# Side-chain swaps in a nanobody against a CdiA nuclease domain

A loop tyrosine, sitting just ahead of a short strand, is the most distinctive residue of the site examined here. The target is a bacterial protein containing a CdiA C-terminal tRNA nuclease domain.

Target sequence: MYKIDKENQKIPTAKFSASERRAAQYLADKGHNVVLRLPVNTQVGVRTSDLLVDGVPYDVYTPKTINPNRIISAIAKKNSQAQGIVLDLTETEVTPNQLGNVLERVQGAGATNIYDIVIIGK

Starting nanobody: QVQLVESGGGLVQAEGSLRLSCLVSGDTSFSAAMGWYRQAPGKQREFVARIGISGSTNYADSVRGRFTISKDNSKKTLYLQMGSLQPEDTAVYYCRLISDNSYWGQGTQVTVSS

Predicted complex (target, then binder):
């Protein structure tokens, strides 16, 4: 079971996207301590990640583009806000095989803060 | 509580090999991200290798191609296979469970003689 952040425990789960709930449930089923949370908009440019996975910030990314290179670029842009990405391929026809080694490609694009890519939805 | 216990260090000749082990015990998921770090005398502790929750591995440039990180979930043990060892690899090696609490082992000494 994943948890809702304690400041958000009374918020209905429907306020989180299906993709966020799917990612949180997948990781919780694997035995991780998962906390799902809404972004806190306190200052310009300050954003919390969608998930804490064992206390580490992860974001969920659910691309719709059919272009694998745009997926890599979009992940690399998350470098300042997350150390891990849950890449949910449910809404694209792009396959893991077409992406190659996502982590290597993302880090090669300069996103050195991102150390982990979890692929779901395929 | 979580405890990490490293073993497998020792004295080895240059170009030799060692395998370090890190046994994890306590009330935690072994699926968490884990890593190896090292500290040579008079230097800051530095990153060596990490294995993420996806199983993806990352290495410091200085060890890439020579070291391999792996896990055995059934034994709750993290490994670092070190090959082509050089005197510059001499350090205390620490195991880390990567979480908000930053659990560390006690360290194991690796000494590489020329």
């Amino acid at each position: 079971m994943y948890k809702i952040d304690k400041e958000n425990q009374k918020i209905p789960t429907a306020k989180f996207s299906a993709s966020e709930r799917r990612a949180a449930q997948y990781l919780a089923d694997k035995g991780h301590n998962v906390v799902l949370r809404l972004p806190v908009n306190t200052q310009v440019g300050v954003r919390t990640s969608d998930l804490l996975v064992d206390g580490v910030p992860y974001d969920v990314y659910t691309p719709k583009t059919i272009n694998p290179n745009r997926i890599i670029s979009a992940i690399a842009k998350k470098n300042s806000q997350a150390q891990g990405i849950v890449l949910d391929l449910t809404e694209t026809e792009v396959t893991p095989n077409q992406l190659g080694n996502v982590l290597e490609r993302v880090q090669g694009a300069g996103a050195t803060n991102i150390y982990d890519i979890v692929i779901i939805g395929k | 509580q979580v405890q990490l216990v490293e073993s497998g260090g020792g004295l080895v000749q240059a170009e030799g090999s060692l395998r370090l082990s890190c046994l994890v015990s306590g009330d935690t998921s072994f699926s968490a991200a884990m890593g190896w770090y090292r500290q040579a005398p008079g230097k800051q502790r530095e990153f060596v290798a990490r294995i993420g929750i996806s199983g993806s591995t990352n290495y410091a440039d200085s060890v890439r191609g020579r070291f391999t990180i792996s896990k055995d979930n059934s034994k709750k043990t993290l490994y670092l296979q070190m090959g082509s060892l050089q005197p510059e690899d001499t350090a205390v090696y620490y195991c880390r469970l990567i979480s908000d609490n930053s659990y560390w082992g006690q360290g194991t000494q690796v000494t590489v003689s020329s």

All structures and binding outcomes below came from prediction, and none was measured. Residues are numbered sequentially along each chain, not by an antibody scheme.

In the starting model, the binder's CDR2 lay against target Tyr115 to Val118, while CDR1 and CDR3 reached target Gly31, Asp54 and Gly55. Each variant was made from the best design at that point, called the parent sequence.

## 1. S29R+R50K+S54Y+S99D

Binder Ser29 hydrogen-bonded to the backbone of target Gly31, Arg50 rested on target Tyr115, and Ser99 grazed target Asp54 and Val56. Binder Ser54 hydrogen-bonded to target Asp116 and Ile117. Next to the parent sequence, this variant was predicted to bind far worse. No reliable pose emerged. Tyrosine may be too bulky to replace serine against the strand, but that swap was not isolated.

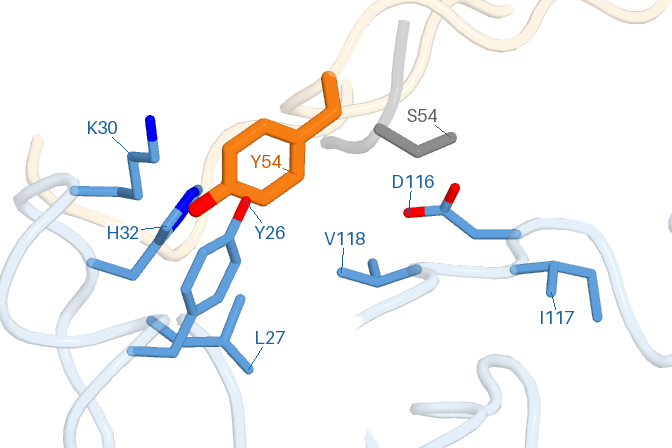
S54Y overlaid on the parent pose, with the old side chain gray, the new one orange and target residues, including Asp116, Ile117 and Val118, blue. Dashes in these pictures mark polar contacts in a single prediction; a bond that most other predictions lack is treated as absent in the text.

## 2. S29A+R50L+S54N

These swaps again altered the binder's contacts with target Gly31, Tyr115 and the Asp116 strand. With them applied, predicted binding was reduced. The complex could not be modelled with confidence, so no contacts explain the loss.

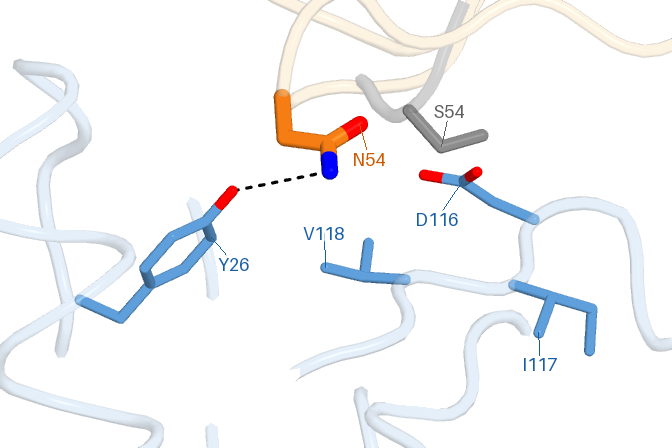
S54N beside target Tyr26, Asp116, Ile117 and Val118.

## 3. I53F

Ile53 in CDR2 nestled among target His32, Tyr58 and Val118. Modelled binding after I53F was greatly reduced. The binder found no dependable placement, suggesting that this pocket accepts a branched aliphatic side chain more readily than a larger, rigid ring.

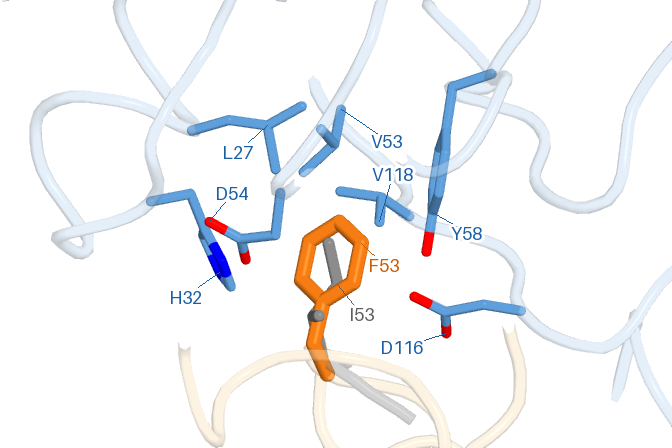
I53F among target Leu27, His32, Tyr58 and Val118.

## 4. S99F

Ser99 in CDR3 only brushed target Asp54 and Val56. Compared with the parent sequence, the S99F variant was predicted to bind far better, and it was carried forward. The ring lay against target Asn33 and Asp54, probably covering surface that serine could not reach. Binder Asn58 gained packing against target Tyr115, and binder Asp100 traded packing against target Gly55 for a main-chain hydrogen bond with target Asp54.

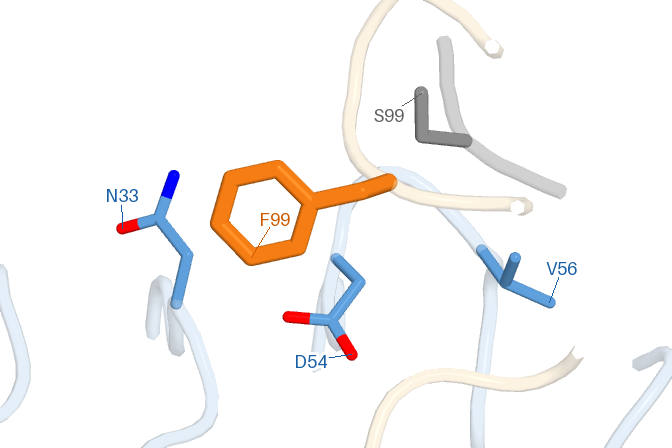
S99F near target Asn33, Asp54 and Val56.

## 5. A32L

Ala32 in CDR1 made marginal contact with target His32 and Asp54. With A32L applied, computed binding fell sharply. No credible pose was obtained. Leucine may have crowded the space around target Asp54, which binder Phe99 also occupied.

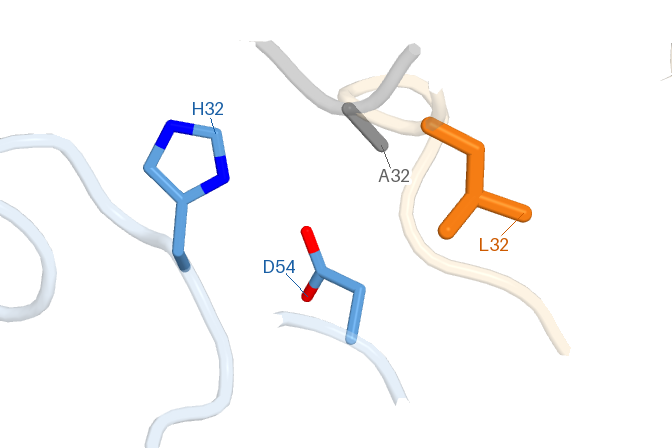
A32L beside target His32 and Asp54.

## 6. R50Q+S54T+F99L+D100E

Binder Arg50 and Ser54 held the target's Tyr115 to Val118 stretch. Binder Phe99 covered target Asn33 and Asp54, and binder Asp100 hydrogen-bonded to both and to target Gly55. Expected binding after these swaps was reduced.

In a shifted pose, binder Gln50 bonded to the backbone of target Tyr115, and the backbone of binder Leu99 to target Gln83. Binder Thr54 still touched target Val118 but lacked serine's hydrogen bonds, and binder Glu100 made little contact. The lost interactions may have outweighed the gains, which included a salt bridge from binder Arg64 to target Glu104.

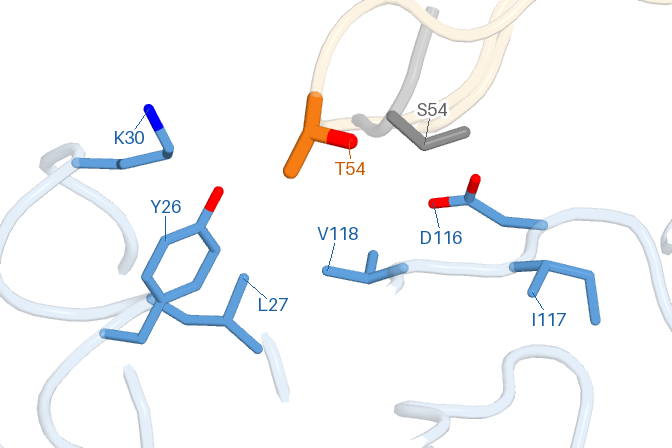
S54T near target Asp116, Ile117 and Val118.

## 7. S29L+S31Y+R50Y+S56Y

In CDR1, Ser29 grazed target Lys30 and Ser31 bonded to its backbone. In CDR2, Arg50 lay on target Tyr115 and Ser56 skimmed target Leu103 and Asp116. Against the parent sequence, this variant was predicted to bind far worse.

The binder moved, bringing its Tyr50 onto target Leu103 and its Tyr56 onto target Val118. Neither new CDR1 residue held a stable contact, and binder Asn58 lost its hold on target Tyr115. The combined bulk may have displaced the loops.

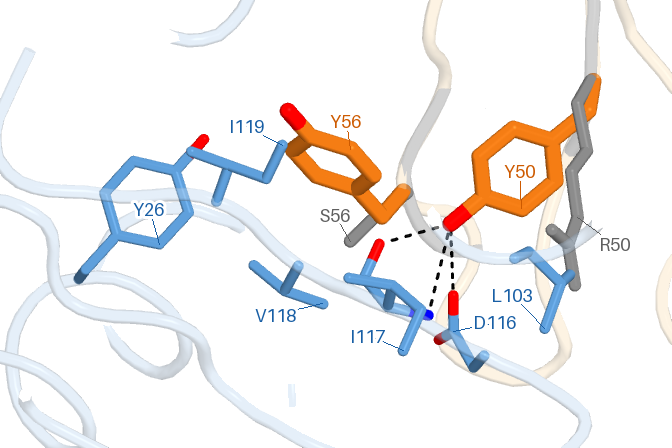
S56Y+R50Y near target Leu103, Ile117 and Val118, with the parent binder overlaid on the new pose.

## 8. S31G+I98W+D100L

Binder Ser31 bonded to target Lys30, Ile98 brushed target Asp54 and Val56, and Asp100 bonded to target Asn33, Asp54 and Gly55. With these swaps applied, predicted binding was enhanced, and the variant became the parent sequence.

Binder Trp98 settled on target Val56, while binder Gly31 merely grazed target His32. Binder Leu100 packed against target Asn33 and Asp54 and kept the main-chain bond to the latter. Added nonpolar contact and removal of a negative charge beside that aspartate are both plausible causes.

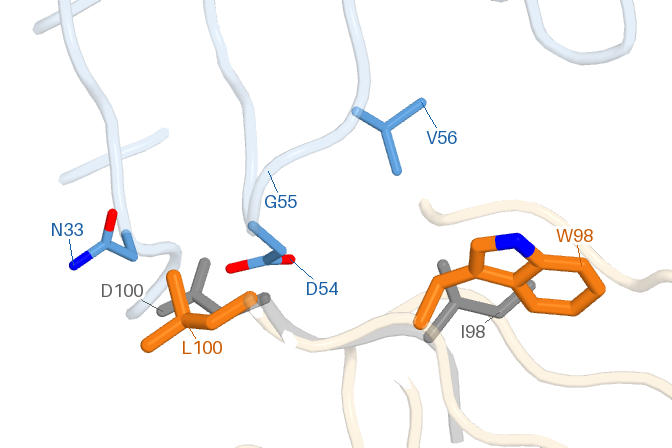
D100L+I98W beside target Asn33, Asp54, Gly55 and Val56.

## 9. A32I+G52S+S56K+F99W

Binder Ala32 lightly touched target His32 and Asp54, Gly52 and Ser56 skirted target Asp116, and Phe99 lay on target Asp54. Modelled binding after these swaps was greatly reduced. No trustworthy pose resulted. Every swap added volume, so crowding is possible, although its source could not be located.

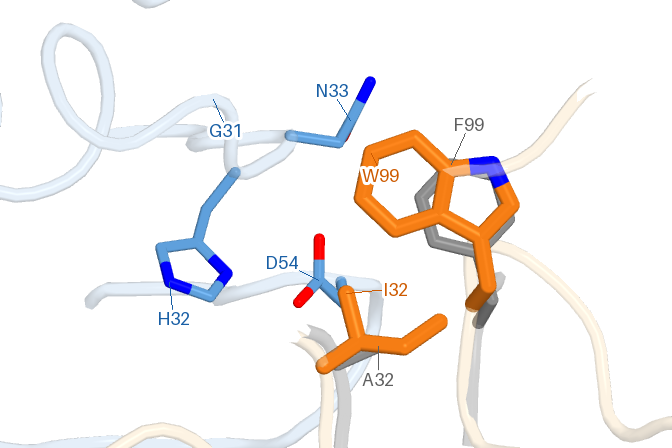
A32I+F99W overlaid on the parent pose near target His32, Asn33 and Asp54.

## 10. L100I

Leu100 in CDR3 rested on target Asn33 and Asp54. Next to the parent sequence, the L100I variant was expected to bind far worse. The main-chain bond to target Asp54 survived, but the side-chain packing disappeared, as did the bond from binder Asn58 to target Tyr115. Isoleucine branches closer to the backbone and probably could not fill the same space.

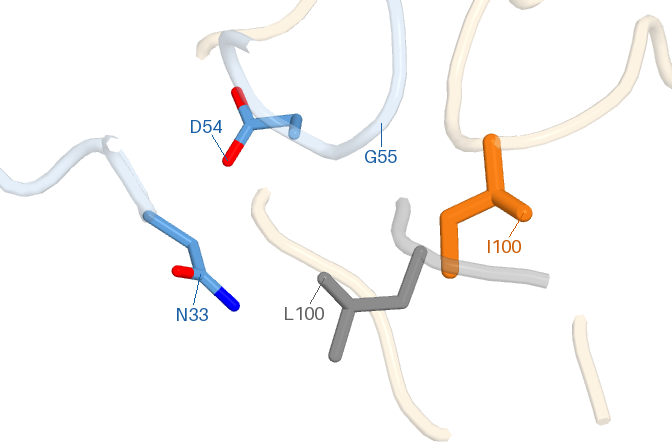
L100I beside target Asn33, Asp54 and Gly55.

## 11. F99S

Phe99 in CDR3 covered target Asp54. With serine restored, predicted binding dropped steeply. Binder Ser99 scarcely reached that residue, binder Trp98 lost its packing with target Val56, and binder Asn58 lost its hold on target Tyr115. In this parent, the ring apparently supported contacts beyond its own.

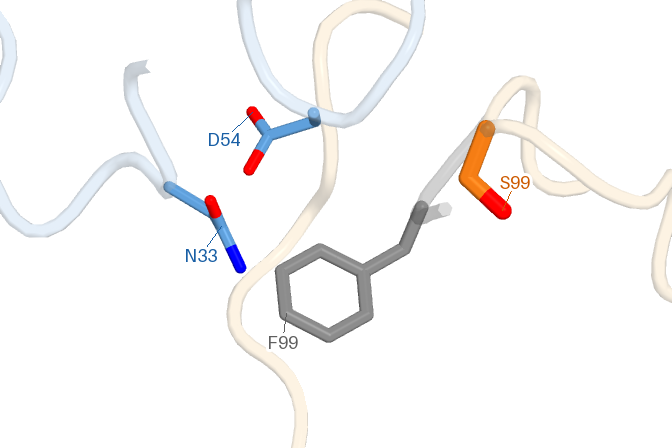
F99S near target Asn33 and Asp54.

## 12. G31R+S56L+N58G

Binder Gly31 and Ser56 made only light contacts, whereas Asn58 in CDR2 hydrogen-bonded to target Gln107 and Tyr115. Computed binding after these swaps was reduced. In an altered pose, binder Arg31 engaged target Gly31 and His32, but binder Gly58 made little contact and binder Ser54 lost its bonds to the target strand. The gain in CDR1 seemingly did not repay the losses in CDR2.

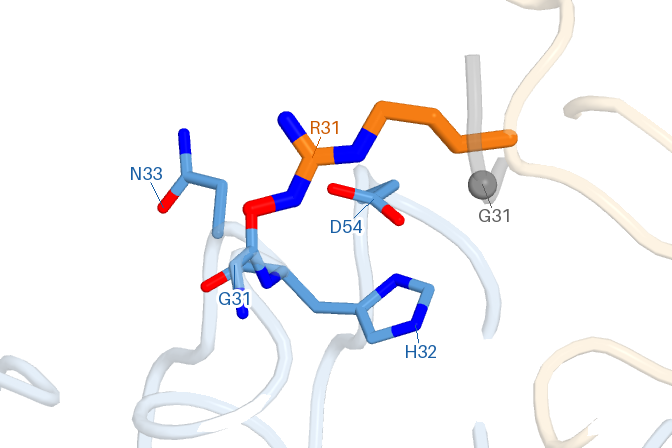
Binder G31R beside target Gly31, His32, Asn33 and Asp54.

## 13. L100V

Binder Leu100 packed against target Asn33 and Asp54 and shared a main-chain bond with the latter. Relative to the parent sequence, the L100V variant was predicted to bind far worse. Valine only skimmed target Asp54, Gly55 and Val56. As with isoleucine, hydrophobicity without leucine's shape and reach appeared insufficient.

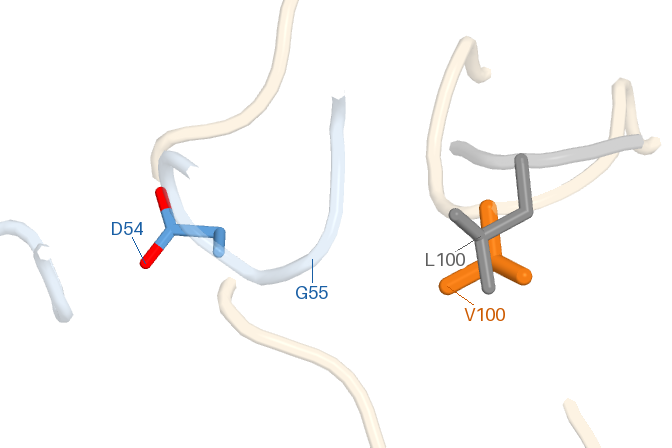
L100V near target Asp54 and Gly55, with the parent binder overlaid on the new pose.

## 14. A32L

This swap was repeated in the newer parent, where binder Ala32 still grazed target His32 and Asp54. With A32L applied, modelled binding was greatly reduced. The pose changed, yet leucine made no firmer contact than alanine had, again suggesting that it lacked room to settle.

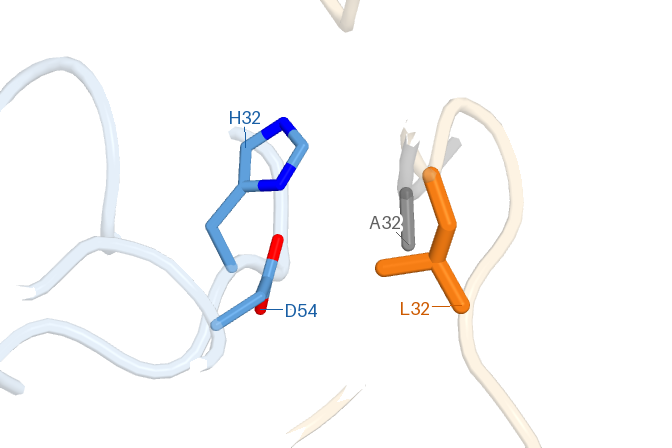
A32L next to target His32 and Asp54.

## 15. S56T

Ser56 in CDR2 lightly touched target Leu103 and Tyr115 to Ile117. Predicted binding after S56T was much reduced. Binder Trp98 gained contact with target Tyr115, but binder Asn58 lost its own, and binder Ser54 lost its backbone bond to target Asp116. The extra methyl group probably disturbed the seating of CDR2.

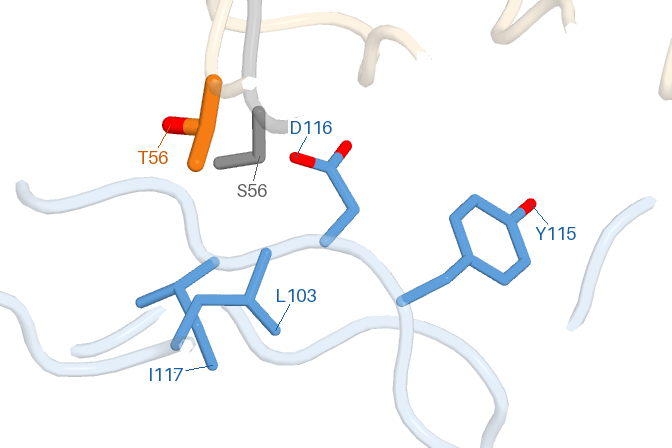
S56T near target Leu103, Tyr115, Asp116 and Ile117.

## 16. G52F

Gly52 in CDR2 just reached target Asp116. Next to the parent sequence, the G52F variant was computed to bind far worse. The ring contacted target Tyr115 and Asp116, but binder Arg50 lost its packing with that tyrosine. Binder Ser54 and Asn58 also lost bonds to target Ile117 and Gln107, respectively. Phenylalanine likely wedged its neighbors away.

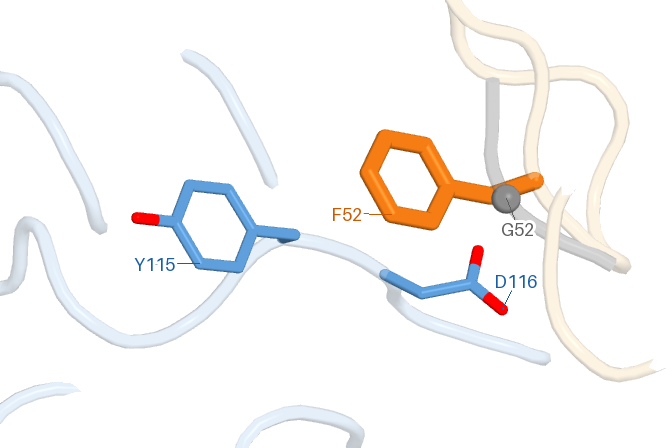
G52F beside target Tyr115 and Asp116.

## 17. T28I+A32L+F99S+N101G

Thr28 in CDR1 and Asn101 in CDR3 had no persistent target contact. Binder Ala32 grazed target His32 and Asp54, and binder Phe99 covered the latter. With these swaps applied, predicted binding was enhanced, and the variant was kept.

The pose shifted, and binder Leu32 now packed against target Asp54 and Val56. Binder Ser99 made only light contacts, and Ile28 and Gly101 no lasting ones. Binder Ser29, Ala33 and Arg50 gained packing with target Asp54, Tyr115 and Leu103, respectively, while binder Ser54 lost its hydrogen bonds to the strand. A32L and F99S had each fared far worse alone, so removing the ring may have freed space for leucine. The pair was never separated from the other two swaps, however.

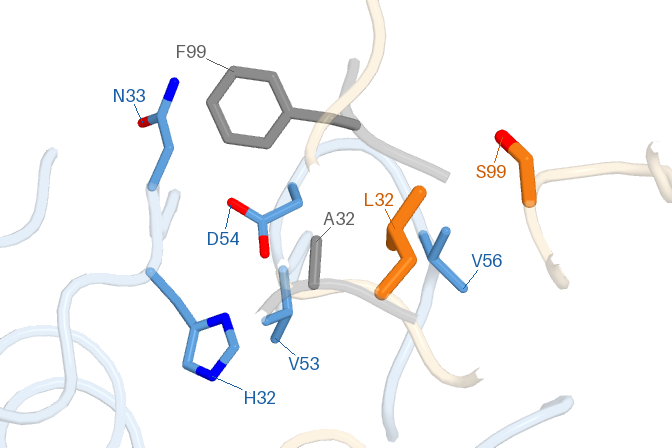
A32L+F99S among target His32, Asn33, Asp54 and Val56.

## The best design and what the target favors

Variant 17 was the best overall and was predicted to bind far better than the start, with a confidently modelled interface. It carried T28I+S31G+A32L+I98W+D100L+N101G, position 99 having returned to serine.

Final nanobody: QVQLVESGGGLVQAEGSLRLSCLVSGDISFGLAMGWYRQAPGKQREFVARIGISGSTNYADSVRGRFTISKDNSKKTLYLQMGSLQPEDTAVYYCRLWSLGSYWGQGTQVTVSS

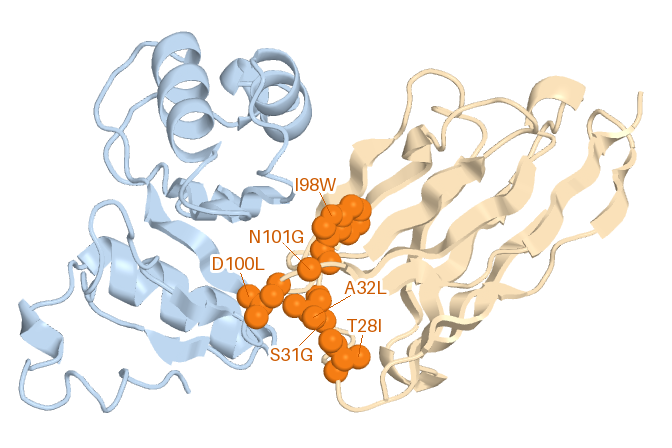
The final complex, with the target pale blue, the binder pale orange and side chains that differ from the start as orange spheres.

The predictions favored isoleucine at binder position 53, in the pocket formed by target Leu27, His32, Val53, Tyr58 and Val118, with small neighbors at binder positions 52, 54 and 56. Target Tyr115 was covered by binder Ala33, Arg50 and the large ring of Trp98. Polar contacts ran from binder Ser29, Asn58 and framework Arg64 to target Asp54, Asn101 and Glu104, respectively.

Over target Asp54, the predictions favored one large hydrophobic side chain from either binder Phe99 or, in the final combination, Leu32. At binder position 100, they favored leucine. They argued against pairing Leu32 with Phe99, placing phenylalanine at binder position 52 or 53, enlarging binder Ser56, and using beta-branched residues at position 100.